The target is 30S ribosomal protein S16 from Fokinia.

Target sequence: MSLKIRLARTRGKPFRIVAADVRAPRDGKFKYNLGYYNPVLNCEPSDKFKIDLEKAEFLISQGAQVSKRVAKLMSLCTEKNIIKR

Starting antibody Fv, with VH and VL each numbered sequentially: VH: DVQLQESGPSLVKPSQTLSLTCSVTGDSVRGYFWSWIRKFPGNRLEYMGYVFLNGNTDYNPSLKSRISITRDTSKNQYYLDLNSVTTEDTATYYCANTLRGYWGQGTLVTVSA VL: DIVLTQSPATLSVTPGNSVSLSCRASQSVEAFLHWYQQKSHESPRLLIKAASILMSGIPSRFSGSGSGTDFTLSINSVETEDFGMYFCQQLFSDSETFGGGTKLEIK

This is the structural model for those sequences.
């Protein structure tokens, strides 16, 4: 029941930002889709990544781990990078 | 607004330990990346290390045996200890959250006999 | 370590002209690159985060571009307050690094 917030890549798509069981395979099932990150697109800064910051922070407060790469994206967030639900 | 302020001695003798405190307001040192950076005479900036979620740290390999970064979440402070200093450690020391662009004002530390 | 090479080391410019400052990384840092301005006796001031995101309060004459290994800071119509040192910083690896800086000075 331990979750980790990490990047997940699928063929032909940008990285997803997901929360998944820490024991799950890197290509395995995830519990939450928290957003996306596209490191290679030359686009508006707000379009390079989006993250459900409130959900991510809530999961961390409940004991979820977070990868360094996702923690860096969370630190870089502006209003335009935040998914509002 | 987030503010960072360094405090500690401005003069340290060779072979002693340089100890600095960063006091943070407007954000919690419990989260993310909280770094120490120094600027040498001649305008060269050097990353020293950070403390991250759950107290994990990362240190510049060139300092690995001499550096310790710790935090006190109840005081919302984090600390630098640099052991066995020499005159080459004379620099302006900054605490910073570099991913978010928050910097302290800097404190000059001179290592001299 | 990822080495950041800034060029030129010094750039002399007449106010009103535009300039571009280069930062090249020894390996890809994706978009994890910051641009700073630092004037004498001041802390670094973050101008551009994540290669291209202009920080609040920074004049729109500043812009950043690039990804991977080649990055550019552009200043359109330089003003007298823009003179000083400019640094790039990569935040991709755990051992972050800074460039050697470019001094922007009046011609």
């Amino acid at each position: 029941m331990s979750l980790k917030i990490r990047l997940a890549r699928t063929r032909g798509k940008p990285f997803r930002i997901v929360a998944a069981d820490v024991r799950a395979p890197r290509d395995g099932k995830f519990k939450y889709n928290l957003g996306y990150y596209n490191p290679v697109l030359n686009c508006e800064p707000s379009d390079k990544f989006k993250i459900d910051l409130e959900k991510a922070e809530f999961l961390i407060s409940q004991g979820a781990q977070v990868s360094k790469r996702v923690a860096k994206l969370m630190s870089l967030c502006t209003e335009k990078n935040i998914i509002k639900r | 607004d987030v503010q960072l302020q360094e405090s500690g001695p401005s003069l340290v003798k060779p072979s002693q330990t340089l100890s600095l405190t960063c006091s943070v307001t407007g954000d919690s040192v419990r989260g993310y990346f909280w770094s120490w950076i120094r600027k040498f005479p001649g305008n060269r900036l050097e990353y020293m290390g950070y403390v991250f979620l759950n107290g994990n740290t990362d240190y510049n390999p060139s300092l690995k045996s001499r550096i310790s970064i710790t935090r006190d979440t109840s005081k919302n402070q984090y600390y630098l200890d640099l052991n066995s200093v020499t005159t080459e450690d004379t620099a302006t020391y900054y605490c910073a959250n570099t991913l978010r662009g928050y910097w302290g004002q800097g404190t000059l530390v001179t290592v001299s006999a | 370590d990822i080495v950041l090479t800034q060029s030129p080391a010094t750039l002399s410019v007449t106010p009103g002209n535009s300039v571009s400052l280069s930062c090249r990384a020894s390996q890809s840092v994706e978009a994890f690159l910051h641009w700073y301005q630092q004037k004498s006796h001041e802390s670094p001031r973050l101008l551009i985060k994540a290669a291209s995101i202009l920080m609040s309060g920074i004049p729109s004459r500043f812009s950043g571009s690039g990804s991977g290994t080649d990055f550019t800071l552009s200043i359109n119509s330089v003003e007298t307050e823009d003179f000083g040192m400019y640094f790039c910083q990569q935040l991709f690896s755990d051992s972050e690094t800074f460039g050697g800086g470019t001094k922007l000075e009046i011609k």

All structures and binding effects described here come from computation rather than measurement.

The first variant, VH Y50L, is predicted to bind worse than the starting sequence. The tyrosine in CDR-H2 only grazes target K68, and leucine makes no lasting contact. New packing of VH L53 on target V66 and VL A50 on target P45 does not compensate. So little is lost directly that the ring may matter more for supporting its neighbors.

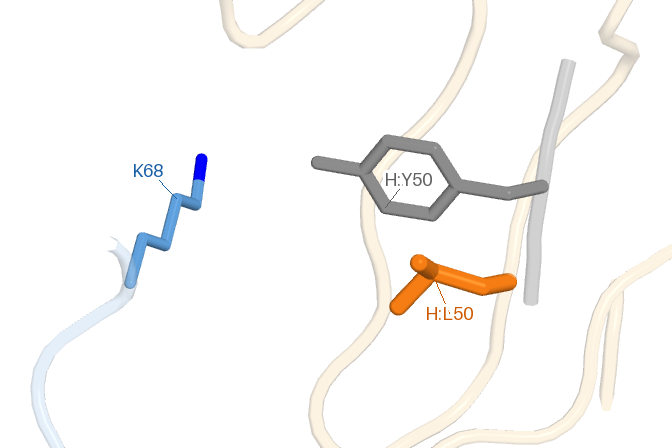
VH Y50L beside target K68, with the old side chain in gray, the new one in orange and the target in blue. Throughout, dashed lines are the polar contacts of just the one model drawn; the description keeps to bonds found in a majority of the models.

With VL D94Q, predicted binding is weaker. This CDR-L3 aspartate lies against target K68 and forms a salt bridge with it. Glutamine keeps the packing but has no charge to pair with the lysine, which probably explains the loss, even though VH Y32 gains contact with target S75.

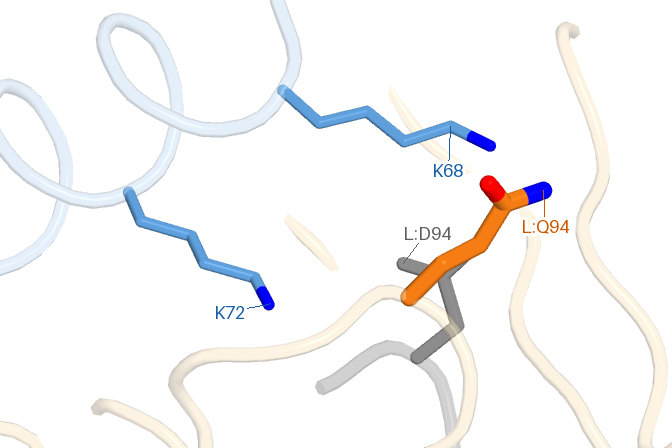
VL D94Q with target K68 and K72.

VL L33F comes out ahead in the prediction and becomes the parent sequence, on which the next variants are built. Neither leucine nor phenylalanine at this CDR-L1 position makes steady contact with the target, so the contacts do not explain the gain. The larger side chain might help position the loop from within the antibody.

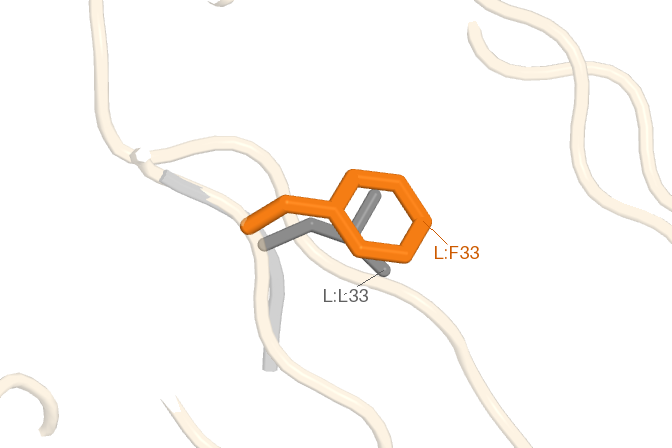
VL L33F, with no target residue close enough to be drawn.

VL I53T leaves predicted binding about the same, and the parent sequence is kept. The isoleucine in CDR-L2 rests on target P45, whereas the smaller, polar threonine only brushes P45 and T78. This patch of hydrophobic contact seems to contribute little.

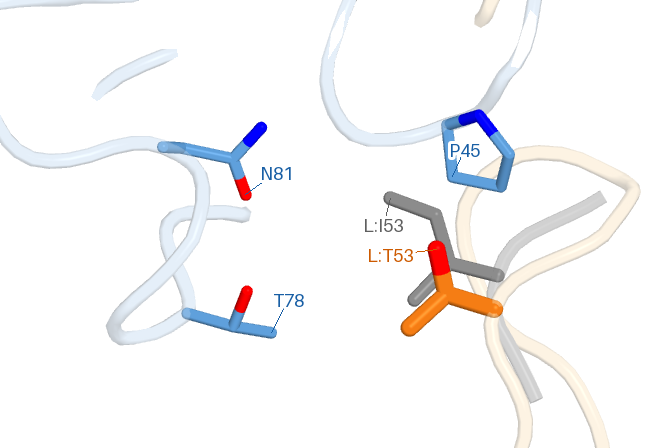
VL I53T with target P45, T78 and N81.

The framework replacement VL K49T is also computed to be neutral and is not kept. Lysine reaches target L76, packing against it and hydrogen bonding to its backbone. The shorter threonine loses the bond and is only just in contact. A hydrogen bond can be worth little when water is able to take its place, as may happen here.

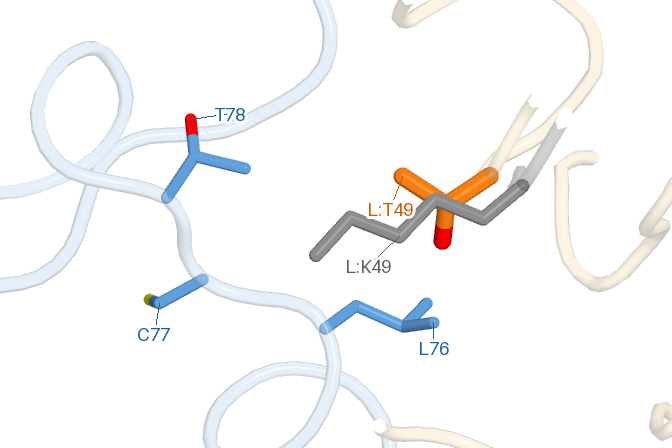
VL K49T with target L76, C77 and T78.

VH Y32F+L53Y is expected to be a stronger binder and becomes the parent sequence. In CDR-H1, VH Y32 contacts target M74, while phenylalanine extends over V66, A71 and M74, a nonpolar surface suited to a ring without a hydroxyl. In CDR-H2, VH L53 only skims target V66, while tyrosine lies against Q65 and V66 and hydrogen bonds to the V66 backbone. VL S52 also gains contact with target P45. Both replacements are plausible contributors, and this variant alone cannot separate them.

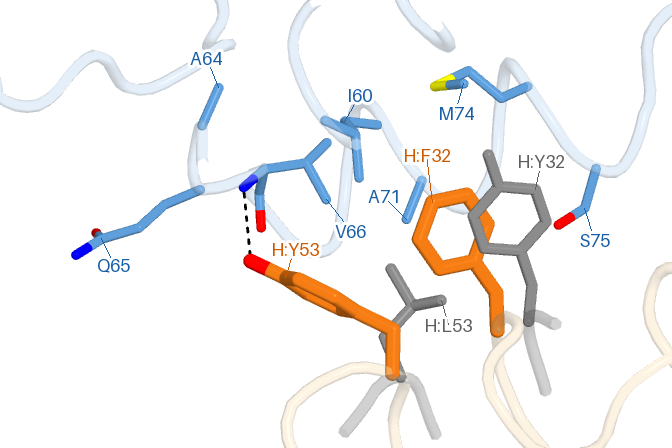
VH Y32F+L53Y with target residues including Q65, V66, A71 and M74.

Predicted binding is far weaker with VL F32E. The CDR-L1 phenylalanine nestles among target Y37, R69, K72, L73 and L76, whereas glutamate has only glancing contact with Y37, R69 and K72. Packing of VL A31 on target K48 and VL F92 on target R69 also disappears. Nearby positive charges might seem to invite an acid, but arginine and lysine have long hydrocarbon stems, and together with the leucines these appear to form a site for a hydrophobic ring.

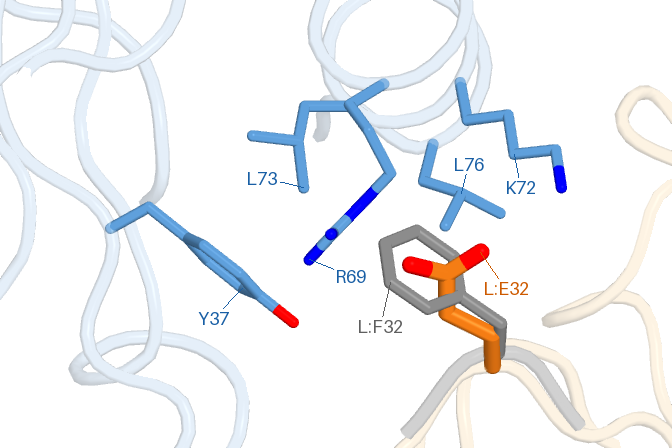
VL F32E with target Y37, R69, K72, L73 and L76.

VL F92D makes little difference to the prediction, so the parent sequence stands. In CDR-L3, phenylalanine leans on target R69 and makes a backbone hydrogen bond to K72. Aspartate trades the packing for a salt bridge with R69 and has backbone hydrogen bonds to both residues. Unlike VL position 32, this position tolerates an acid in place of a ring.

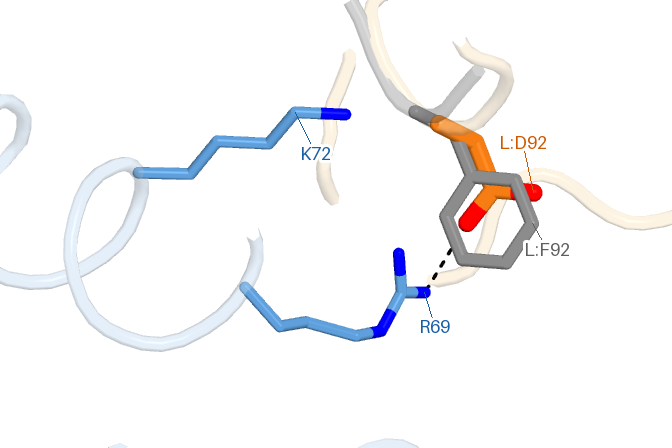
VL F92D with target R69 and K72.

VH F33N is computed to be unfavorable. This CDR-H1 ring covers K68, A71 and K72 on a target helix, while the small, polar asparagine holds none of these contacts. VH L99 also loses its packing on target L76. The alanine and lysine stems probably need a broad nonpolar partner.

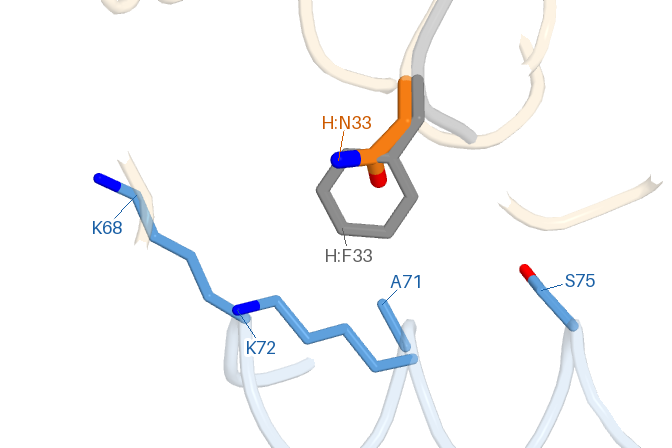
VH F33N with target K68, A71, K72 and S75.

VL L91K comes out far behind in the prediction. The CDR-L3 leucine makes a backbone hydrogen bond to target K72. With lysine, the complex cannot be modelled reliably, so its new contacts are unknown. Repulsion from K72 or disturbance of the loop could be responsible.

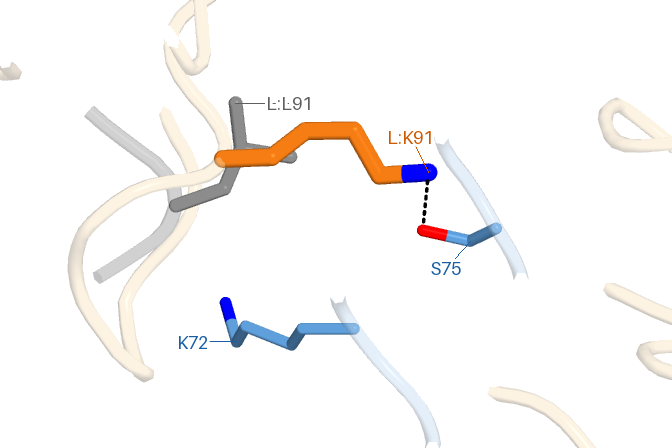
VL L91K with target K72 and S75.

For VH L99P + VL S93M, predicted binding is essentially unchanged, and neither replacement is kept. VH L99 in CDR-H3 contacts target K72, S75 and L76, but proline retains only S75. At VL position 93, serine and methionine both just graze target K72, while VL D94 gains a salt bridge to that lysine. Gains and losses may cancel, so neither replacement is shown to be neutral alone.

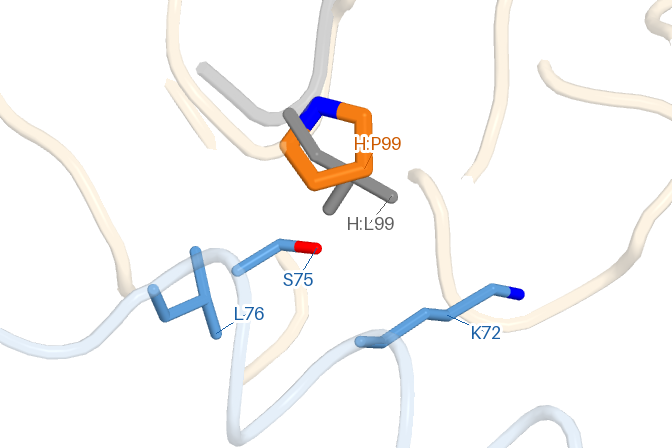
VH L99P with target K72, S75 and L76.

VH F32Y + VL D94Q is expected to be a weaker binder. The restored tyrosine keeps contact with target V66 and A71 but not M74. Glutamine loses both the salt bridge and the packing with target K68, and VL F32 and VL F92 lose their packing on target R69. The glutamine was already unfavorable in the starting background, but its share of this loss is uncertain.

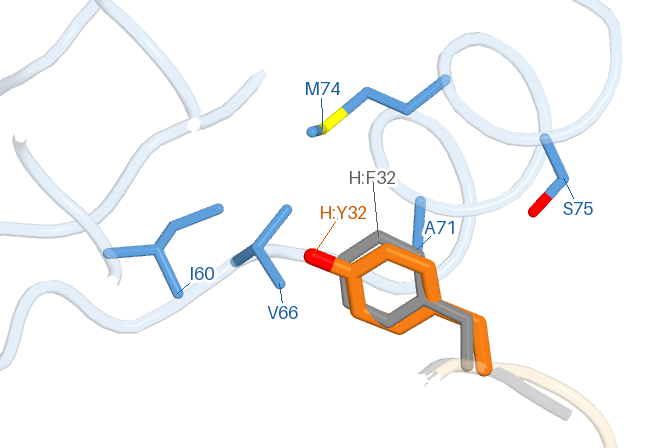
VH F32Y, from the variant that also carries VL D94Q, with target I60, V66, A71, M74 and S75.

On its own, VH F32Y is predicted to bind worse than the parent sequence. Both rings contact target V66, A71 and M74, so the likely difference is the cost of placing a hydroxyl against a nonpolar patch. This reversal shows that phenylalanine is favored when VH Y53 is present, though it does not establish what VH Y53 adds.

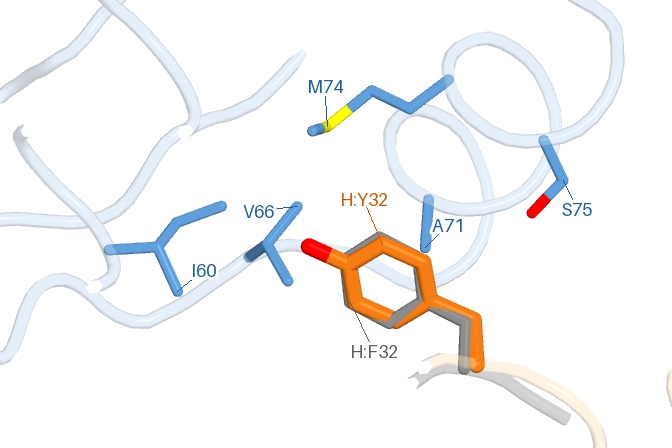
VH F32Y with target I60, V66, A71, M74 and S75.

VL A31E comes out level in the prediction and is not adopted. The CDR-L1 alanine touches target K48. Glutamate keeps that contact and adds a salt bridge, while VL F92 loses its packing on target R69. The new charge pair may only repay that loss and the cost of drawing charged groups out of water.

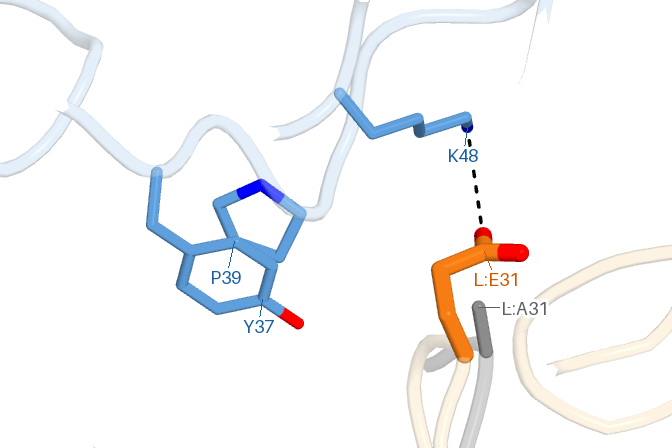
VL A31E with target Y37, P39 and K48.

Predicted binding holds steady with VL F92A, and the parent sequence stays. Alanine gives up the packing on target R69, as does VL F32, but the backbone hydrogen bond to target K72 survives. Phenylalanine, aspartate and alanine all preserve that bond and fare similarly, suggesting that the main chain matters more here than the side chain.

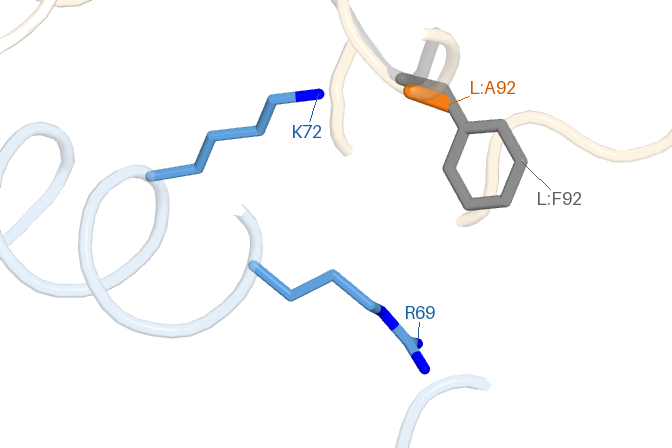
VL F92A with target R69 and K72.

VH F32M comes out behind in the prediction. Methionine retains target A71 and M74 but loses V66. VL A31 also loses contact with target K48, and a new salt bridge from VH D58 to target K68 does not make up the difference. Taken with the tyrosine result, this suggests that the patch prefers a side chain that is both flat and nonpolar.

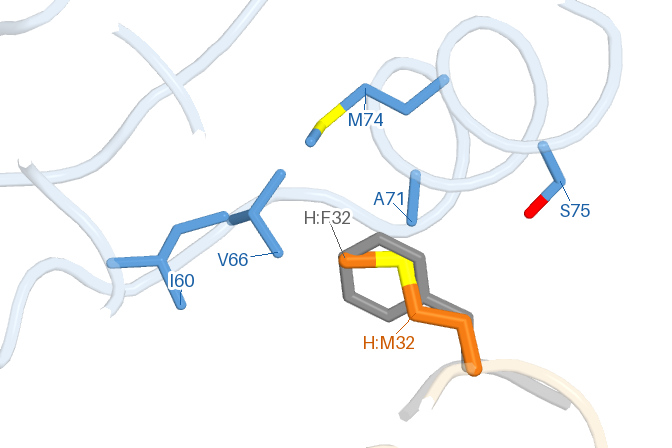
VH F32M with target I60, V66, A71, M74 and S75.

VL A31F is computed to be favorable and becomes the parent sequence. Where alanine reaches only target K48, phenylalanine also contacts Y37, F49, L73 and L76. Backbone hydrogen bonds appear from VL F92 to target R69 and from VL S93 to target K72. The ring probably fills a hydrophobic hollow beside VL F32, gaining packing that neither alanine nor glutamate supplies.

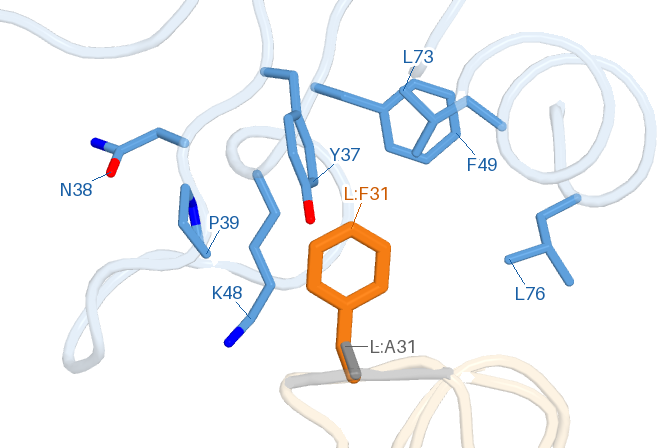
VL A31F with target residues including Y37, K48, F49, L73 and L76.

VH R100G + VL F92Y is predicted to bind about as well as the parent sequence and is not kept. Glycine removes the CDR-H3 arginine's contact with target S75, while tyrosine preserves the phenylalanine's packing on target R69 and backbone hydrogen bonds to R69 and K72. Elsewhere, VH F32 reaches target I60, and VH Y50 packs against and hydrogen bonds to target K68. Against this, VH Y53 loses target Q65, VL K49 loses its bond to target L76, and VL D94 loses its packing on K68. These shifts may offset one another.

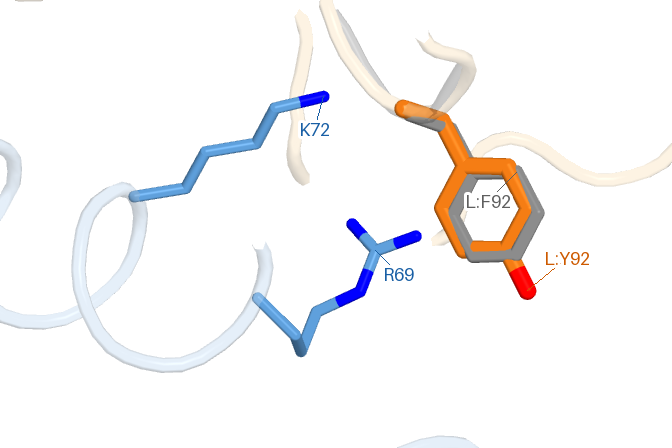
VL F92Y, from the variant that also carries VH R100G, with target R69 and K72.

The best design overall carries VH Y32F+L53Y and VL A31F+L33F. Its predicted binding is far stronger than that of the starting sequence, and its interface is modelled with confidence.

Final sequence: VH: DVQLQESGPSLVKPSQTLSLTCSVTGDSVRGFFWSWIRKFPGNRLEYMGYVFYNGNTDYNPSLKSRISITRDTSKNQYYLDLNSVTTEDTATYYCANTLRGYWGQGTLVTVSA VL: DIVLTQSPATLSVTPGNSVSLSCRASQSVEFFFHWYQQKSHESPRLLIKAASILMSGIPSRFSGSGSGTDFTLSINSVETEDFGMYFCQQLFSDSETFGGGTKLEIK

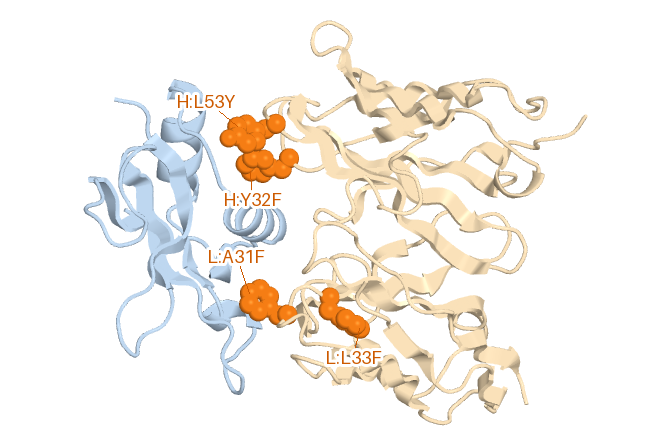
The final complex, with the target in pale blue, the binder in pale orange and the side chains that differ from the start as orange spheres.

The predictions favor aromatic side chains around the target's helical stretch from K68 to L76. On one side, phenylalanines at VL 31 and VL 32 cover the surface formed by target Y37, F49, L73, L76 and nearby basic residues. On the other, VH F32 covers target V66, A71 and M74, where tyrosine and methionine do less well, and VH F33 lies across target K68, A71 and K72. VH Y53 extends the interface to the target loop at Q65 and V66, although its separate effect is untested. VL F33 and VH Y50 are each preferred to leucine despite little or no direct contact.

Among polar interactions, the predictions favor keeping VL D94 paired with target K68 and preserving the CDR-L3 backbone hydrogen bonds to target K72. They leave room for variation at VL 49, 53 and 92. They argue against a lysine at VL 91 and against exchanging the rings at VL 32 and VH 33 for acidic or small polar side chains. Although this face of the target is rich in positive charge, added salt bridges bring no clear predicted gain, and the better prospect is to cover its nonpolar patches closely.